Engineer: The target is proline iminopeptidase from Pseudomonadota, possibly one domain of it. The binder is an antibody Fv, with residues numbered straight along each chain.
Target: MADRDPLTFGIAQRHLDALRQVFARHATIDQVLIFGSRARGTARPGSDIDLAVVAPQMTDAEFSTLWNEIDALPILFKIDLLHWDRITNPALKDNALRDGRPLGSPAPLQTKTTEHS
Starting HC and LC: VH: EVQLQQSGPELVKPGASVKVSCKASGYSFDDSAMYWVKQNHGESLEWIAYILVVLGFIFYNQKFQGKATVTLDKSSSTAFMHLNSLTSEDSAVYYCARGYDGETFWGQGTLVTVSA VL: QAVVTQESALTTSPGETVTLTCRSSTGAVATSYYVNWVQEKPDHLFSGLIGVAGLRQPGVPARFSGSLTGDKAVLTITGAQTEDEAIYFCALHSKGTNVFGGGTKLTVL
The structures and binding effects we discuss are computed by a prediction model, not measured, and real binding may differ.

Engineer: The first step is HC D101→N/E103→N with LC Y34→A. In CDR-H3, D101 pairs backbone to backbone with target P56, and the backbone of E103 hydrogen-bonds to target Q57. In CDR-L1, Y34 packs against target A27, T28 and Q57. Does this reduce the binder's affinity for the target?

Analyst: No, predicted affinity increases, so all three edits enter the parent sequence. N101 keeps its P56 pairing and now packs on T59, while N103 and A34 make only slight contact. Nearby, the side chain of LC K95 gains a hydrogen bond to the backbone of A24. Neither original acid had a salt bridge, so neutral amides may suit this polar patch better. The contacts don't explain why losing the tyrosine is tolerated.

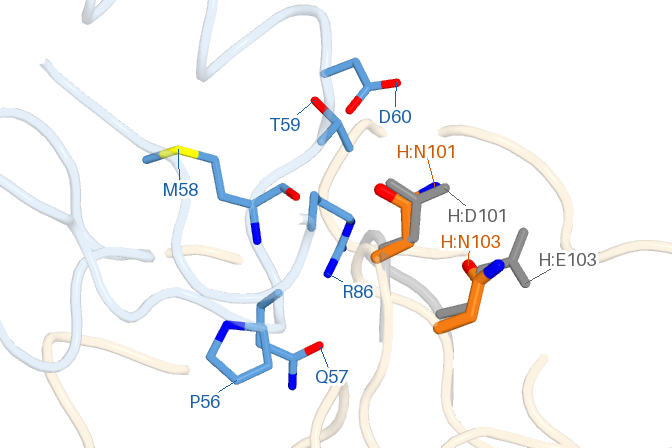
Close-up of HC D101→N/E103→N near target P56, Q57 and T59, with old side chains gray, new ones orange and target residues blue. Dashes in these pictures mark polar contacts in a single prediction; the description keeps to bonds found in a majority of the models.

Engineer: Next, HC N103→V with LC V52→G. N103, in CDR-H3, and V52, in CDR-L2, each make only marginal contact with target Q57. Pick the right word for this variant's binding: stronger or weaker?

Analyst: Stronger, by prediction, and both edits join the parent sequence. V103 has no steady target contact and G52 only grazes T59. The gains are elsewhere: HC Y100 hydrogen-bonds to R86, the backbone of HC N101 bonds to Q57, and LC H93 packs on Q57. HC G102 gives up its backbone pairing with Q57 but keeps a single backbone hydrogen bond there. The benefit looks indirect, and the contacts don't show which edit brings it.

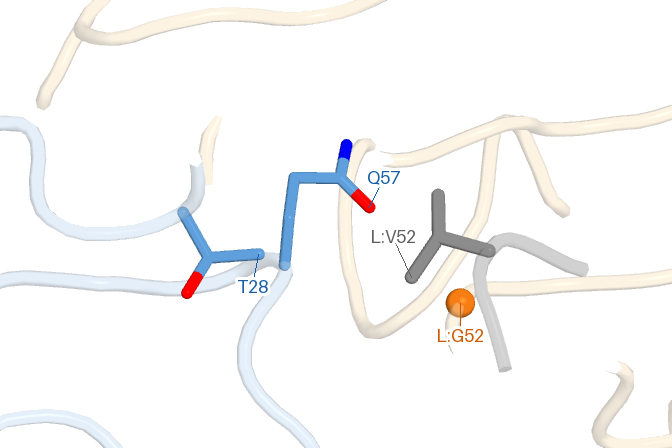
Close-up of LC V52→G near target T28 and Q57.

Engineer: Now HC S32→G with LC Y33→W/G96→N. S32, in CDR-H1, lightly touches P56, and Y33, in CDR-L1, lightly touches A27. G96, in CDR-L3, offers its backbone to D30. Does this do anything to binding at all?

Analyst: Yes, it is predicted to weaken it greatly, so the parent sequence stands. The model no longer places the binder reliably, so there are no new contacts to read. One possible reason is that G96 sits close against D30, where any added side chain could crowd the interface. The other two edits can't be cleared, though.

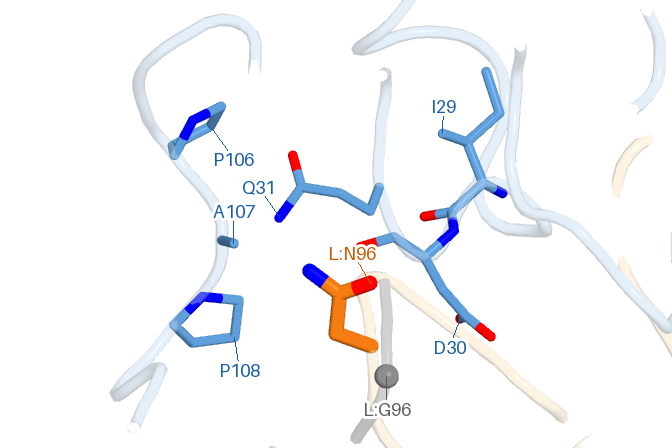
Close-up of LC G96→N near target I29, D30 and Q31.

Engineer: This step stays in CDR-H2: HC Y50→F/G56→M/F59→L. Y50 hydrogen-bonds to D30 and packs on it, G56 pairs backbone to backbone with T113, and F59 packs on D30, A107 and Q110. Answer with up, down, or flat: how does the variant affect binding?

Analyst: Down, and far down, in the model's estimate; none of it is kept. F50 still packs on D30 but has no hydroxyl to bond with it, which may be part of the cost. M56 packs on T113 and E115 without the backbone pairing, and L59 reaches only L109. The backbone bond from HC N101 to Q57 also disappears.

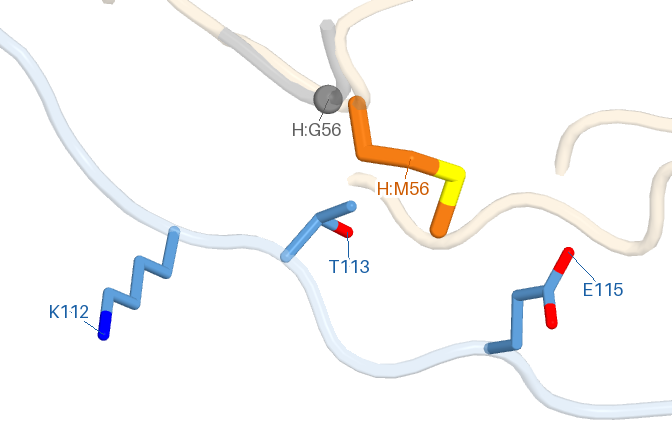
Close-up of HC G56→M near target K112, T113 and E115.

Engineer: Then HC D31→N/N101→H with LC S94→Y. D31, in CDR-H1, forms a salt bridge with K93. N101 pairs with P56 and bonds to Q57, both through its backbone, and packs on T59. S94, in CDR-L3, only brushes A27. Would the variant bind the target better or worse than the parent sequence?

Analyst: Neither; the prediction is about the same, and the parent sequence is left as it was. N31 trades the salt bridge for hydrogen bonds to K93 and the backbone of D85. H101 keeps the earlier contacts and adds a side-chain bond to the backbone of M58, while Y94 packs on A27. Against that, HC Y100 stops packing on R86. Gains and losses may simply cancel.

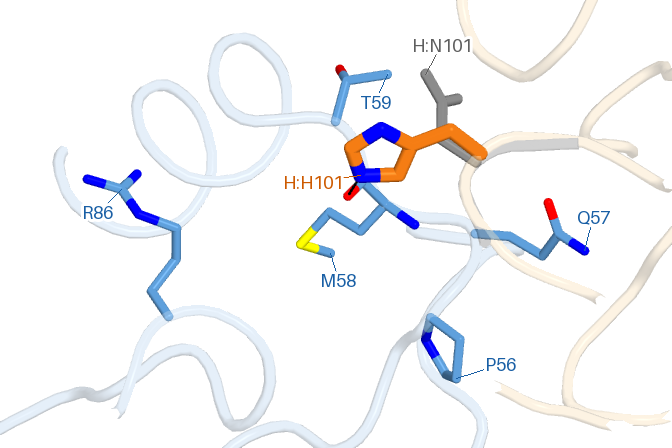
Close-up of HC N101→H near target P56, Q57, M58 and T59.

Engineer: The next edits are HC Y100→T/G102→D with LC H93→D. Y100 hydrogen-bonds to R86 and packs on it, and G102 gives Q57 a backbone hydrogen bond. H93, in CDR-L3, hydrogen-bonds to D30 and packs on Q57. Tell me if this compromises binding.

Analyst: Yes, severely, according to the prediction, and the parent sequence stays. No dependable interface is left to describe. Threonine is small and has no aromatic ring to lay against R86, which may contribute, but three contacting residues change at once and the blame can't be divided.

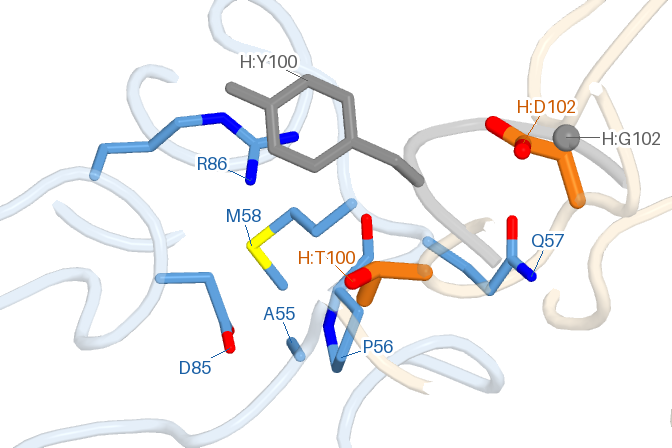
Close-up of HC Y100→T/G102→D near target Q57 and R86, with the variant laid onto the earlier design's pose.

Engineer: What about HC Y50→F/F59→W? Y50 bonds to and packs on D30, and F59 packs on D30, A107 and Q110. Does the pair reduce affinity?

Analyst: Yes, predicted affinity drops, though less drastically than in the previous step, and the edits are dropped. F50 keeps its packing on D30 but not the hydrogen bond. W59 holds D30 and Q110 and loses A107. The missing hydroxyl at position 50 is again a plausible cost, but the tryptophan could share it.

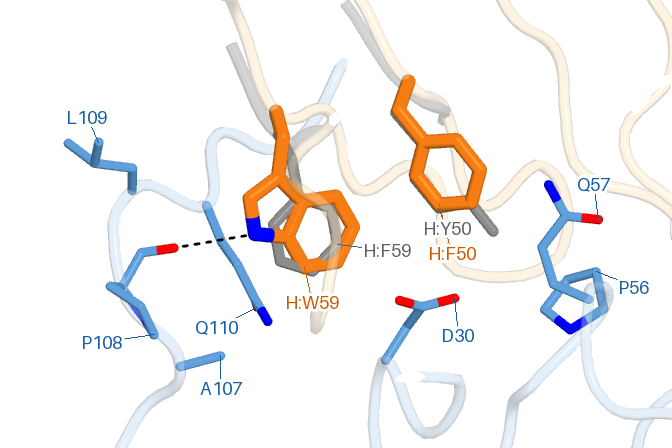
Close-up of HC Y50→F/F59→W near target D30, A107 and Q110.

Engineer: Now HC Y50→A with LC S94→W/K95→N. Y50 has its D30 contacts and S94 barely meets A27. K95, in CDR-L3, hydrogen-bonds through its side chain to the backbone of A24, packs on A24 and A27, and pairs with A27 through its backbone. Stronger or weaker?

Analyst: Weaker, by a wide predicted margin, so the parent sequence holds. A50 has no steady target contact, W94 adds little, and N95 keeps only the backbone pairing with A27. The salt bridge from HC D31 to K93 and the bond from HC Y100 to R86 go too. Alanine has neither the ring nor the hydroxyl that tyrosine offers D30, a likely part of the loss.

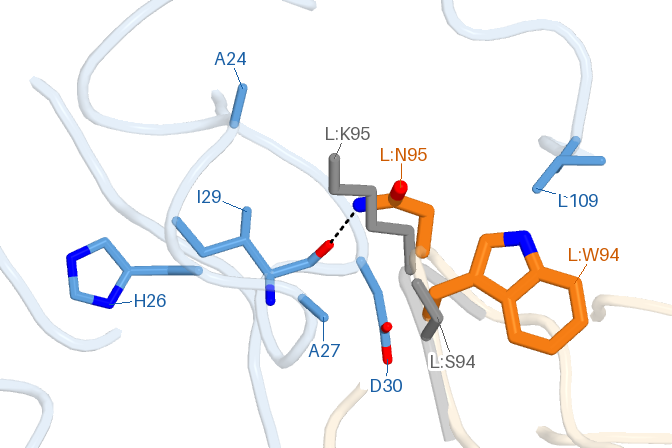
Close-up of LC S94→W/K95→N near target A24, A27 and D30.

Engineer: Next, HC A33→S/Y35→V/G102→Y. In CDR-H1, A33 packs on P56 and Y35 hydrogen-bonds to Q57; in CDR-H3, the backbone of G102 also bonds to Q57. Does this do anything to binding?

Analyst: Yes, the model expects it to weaken binding greatly, and nothing is carried forward. The predicted placement is too uncertain to yield contacts. Valine has no polar group to replace the tyrosine's bond to Q57, which may matter, but the step doesn't isolate it.

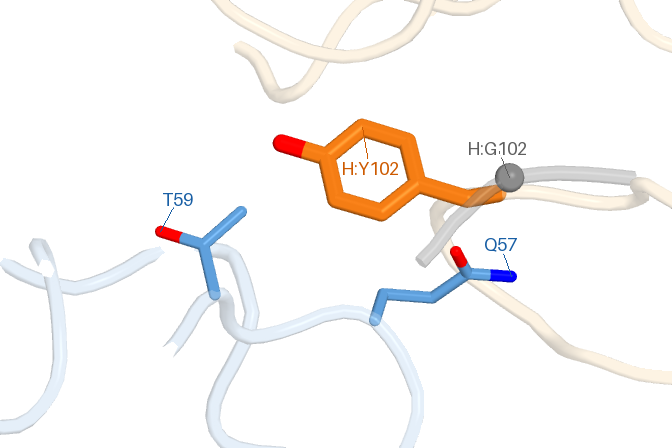
Close-up of HC G102→Y near target Q57 and T59, with the variant laid onto the earlier design's pose.

Engineer: Then HC G56→D/F57→E with LC H93→R. In CDR-H2, G56 pairs with T113 through its backbone and F57 packs on Q110 and K112. LC H93 bonds to D30 and packs on Q57. Up, down, or flat?

Analyst: Down, sharply, by prediction; the parent sequence is unchanged. R93 does form a salt bridge with D30, but the whole binder shifts. D56 has no steady contact, and E57 merely grazes Q31. Replacing an aromatic ring with a charged chain probably costs the packing at position 57, and the new salt bridge doesn't make up for the combined losses.

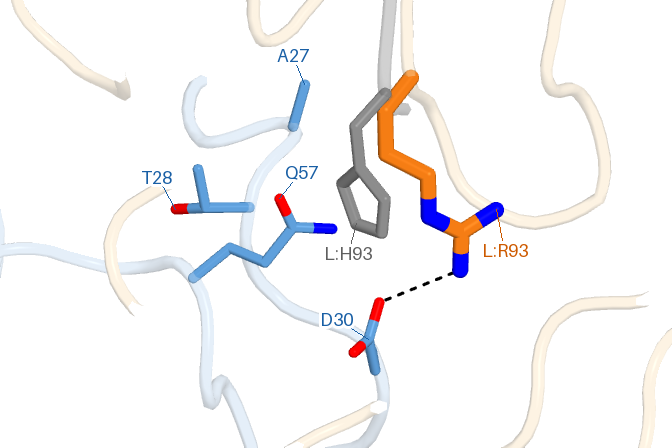
Close-up of LC H93→R near target A27, D30 and Q57.

Engineer: This one is HC N101→D/V103→E with LC H93→R. N101 has its backbone bonds to P56 and Q57 and its packing on T59, V103 has no steady target contact, and H93 meets D30 and Q57. Better or worse than the parent sequence?

Analyst: Worse, and by a lot, in the prediction, so the parent sequence remains. There is no trustworthy interface to compare. The HC edits put two acids back into CDR-H3, and negative charge may be unwelcome there, in line with the first step. The arginine is a confounder.

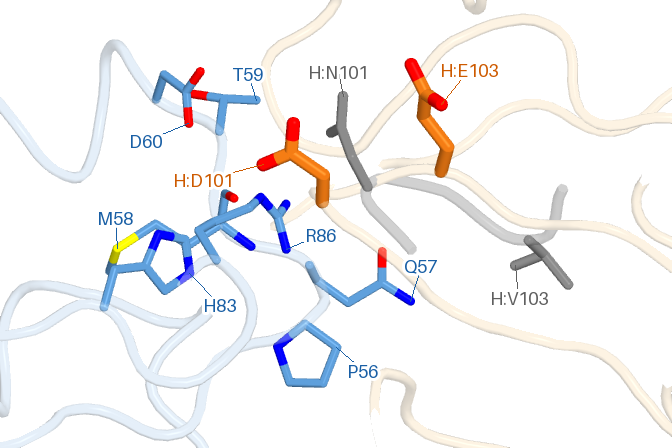
Close-up of HC N101→D/V103→E near target P56, Q57 and T59, with the variant laid onto the earlier design's pose.

Engineer: Back to CDR-H2 with HC L55→Y/F59→W. L55 packs on Q31 and V54, and F59 on D30, A107 and Q110. Tell me if this compromises binding.

Analyst: Yes, binding is predicted to be weaker, and the parent sequence stays. Y55 moves its packing to L33, and W59 touches only D30. The backbone bond from HC N101 to Q57 is lost as well. Tryptophan is bulkier than phenylalanine and may not fit the same space, though the tyrosine changes alongside it.

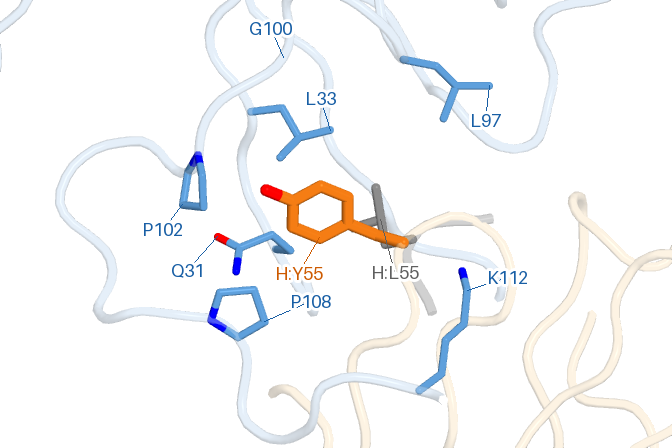
Close-up of HC L55→Y near target Q31, L33 and K112.

Engineer: Now HC Y100→P/G102→T, both in CDR-H3. Y100 bonds to and packs on R86, and G102 gives Q57 its backbone hydrogen bond. Does this reduce affinity?

Analyst: Yes, predicted affinity falls, and neither edit is kept. P100 makes only a glancing contact with P56, and T102 has no steady one. N101 loses its backbone pairing with P56, while HC L55 gains packing on L33. Proline has neither the aromatic ring nor the hydroxyl that tyrosine brings to R86, a reasonable partial explanation.

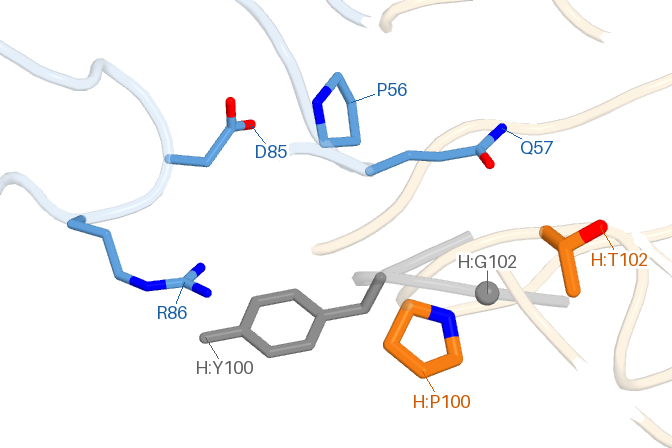
Close-up of HC Y100→P/G102→T near target P56, Q57 and R86.

Engineer: Next, HC A33→I/N101→H with LC G96→F. A33 packs on P56, N101 has its contacts with P56, Q57 and T59, and the backbone of G96 bonds to D30. Stronger or weaker?

Analyst: Weaker, with a large predicted drop, so the parent sequence is retained. The model gives no settled pose. N101→H was neutral in earlier company, so suspicion leans toward the bulk added at A33 and G96, two small residues close to the target. That remains an inference.

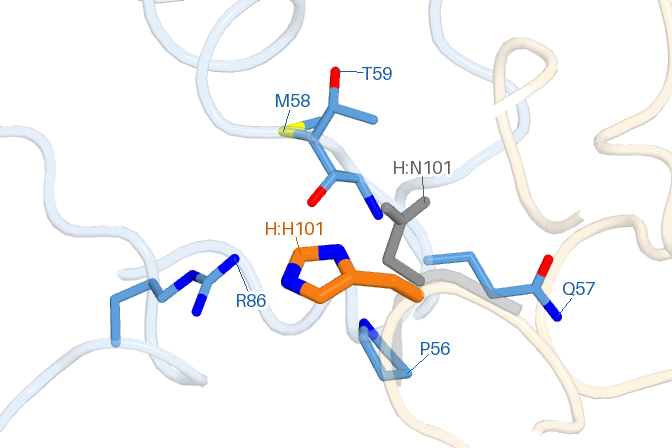
Close-up of HC N101→H near target P56, Q57, M58 and T59.

Engineer: And HC Y50→F/L55→I with LC K95→L? Y50 bonds to and packs on D30, L55 packs on Q31 and V54, and K95 holds A24 and A27. Does it do anything to binding?

Analyst: Yes, it is predicted to weaken it greatly, and the parent sequence stands. No reliable contacts can be read. Leucine can't replace the lysine side chain's hydrogen bond to A24, which may contribute alongside the other two edits.

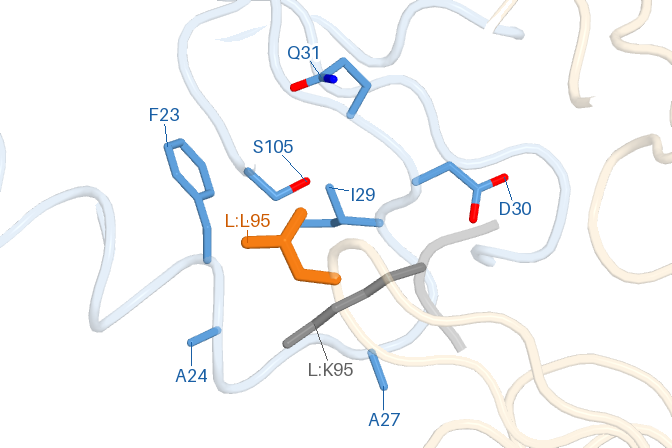
Close-up of LC K95→L near target A24, A27 and D30.

Engineer: Which sequence is the overall best?

Analyst: The one from the second step, predicted to bind far better than the start. It carries HC D101→N/E103→V and LC Y34→A/V52→G.
Final HC and LC: VH: EVQLQQSGPELVKPGASVKVSCKASGYSFDDSAMYWVKQNHGESLEWIAYILVVLGFIFYNQKFQGKATVTLDKSSSTAFMHLNSLTSEDSAVYYCARGYNGVTFWGQGTLVTVSA VL: QAVVTQESALTTSPGETVTLTCRSSTGAVATSYAVNWVQEKPDHLFSGLIGGAGLRQPGVPARFSGSLTGDKAVLTITGAQTEDEAIYFCALHSKGTNVFGGGTKLTVL

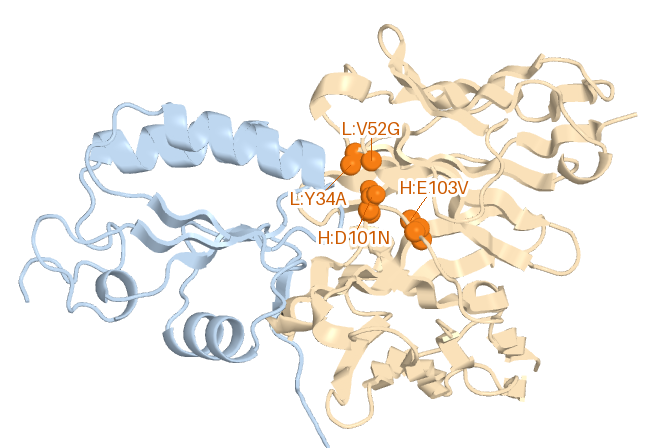
The whole final complex, with target pale blue, binder pale orange and the side chains that differ from the start as orange spheres.

Engineer: So what does this target want from a binder?

Analyst: The predictions favor an aromatic residue with a hydroxyl at HC Y50, facing D30, and at HC Y100, facing R86. Every replacement tried at either lowered predicted binding, though always alongside other edits. In CDR-H2, they favor keeping L55, F57 and F59 for packing and G56 for its backbone pairing with T113.

At HC 101, a neutral polar residue looks best: asparagine serves, and histidine was neutral in one combination. Acids in CDR-H3 are best avoided. HC G102 and LC G96 work through their backbones, and every side chain added there came with a loss. HC A33 is probably best left small.

On the light chain, H93 suits D30 and Q57, and K95 suits the backbone of A24. A salt bridge to D30 didn't rescue H93→R. HC D31 pairs well with K93, though asparagine was tolerated once. LC 34 and 52 appear to accept small residues. Since most edits came in groups, these are leanings to test singly, not settled rules.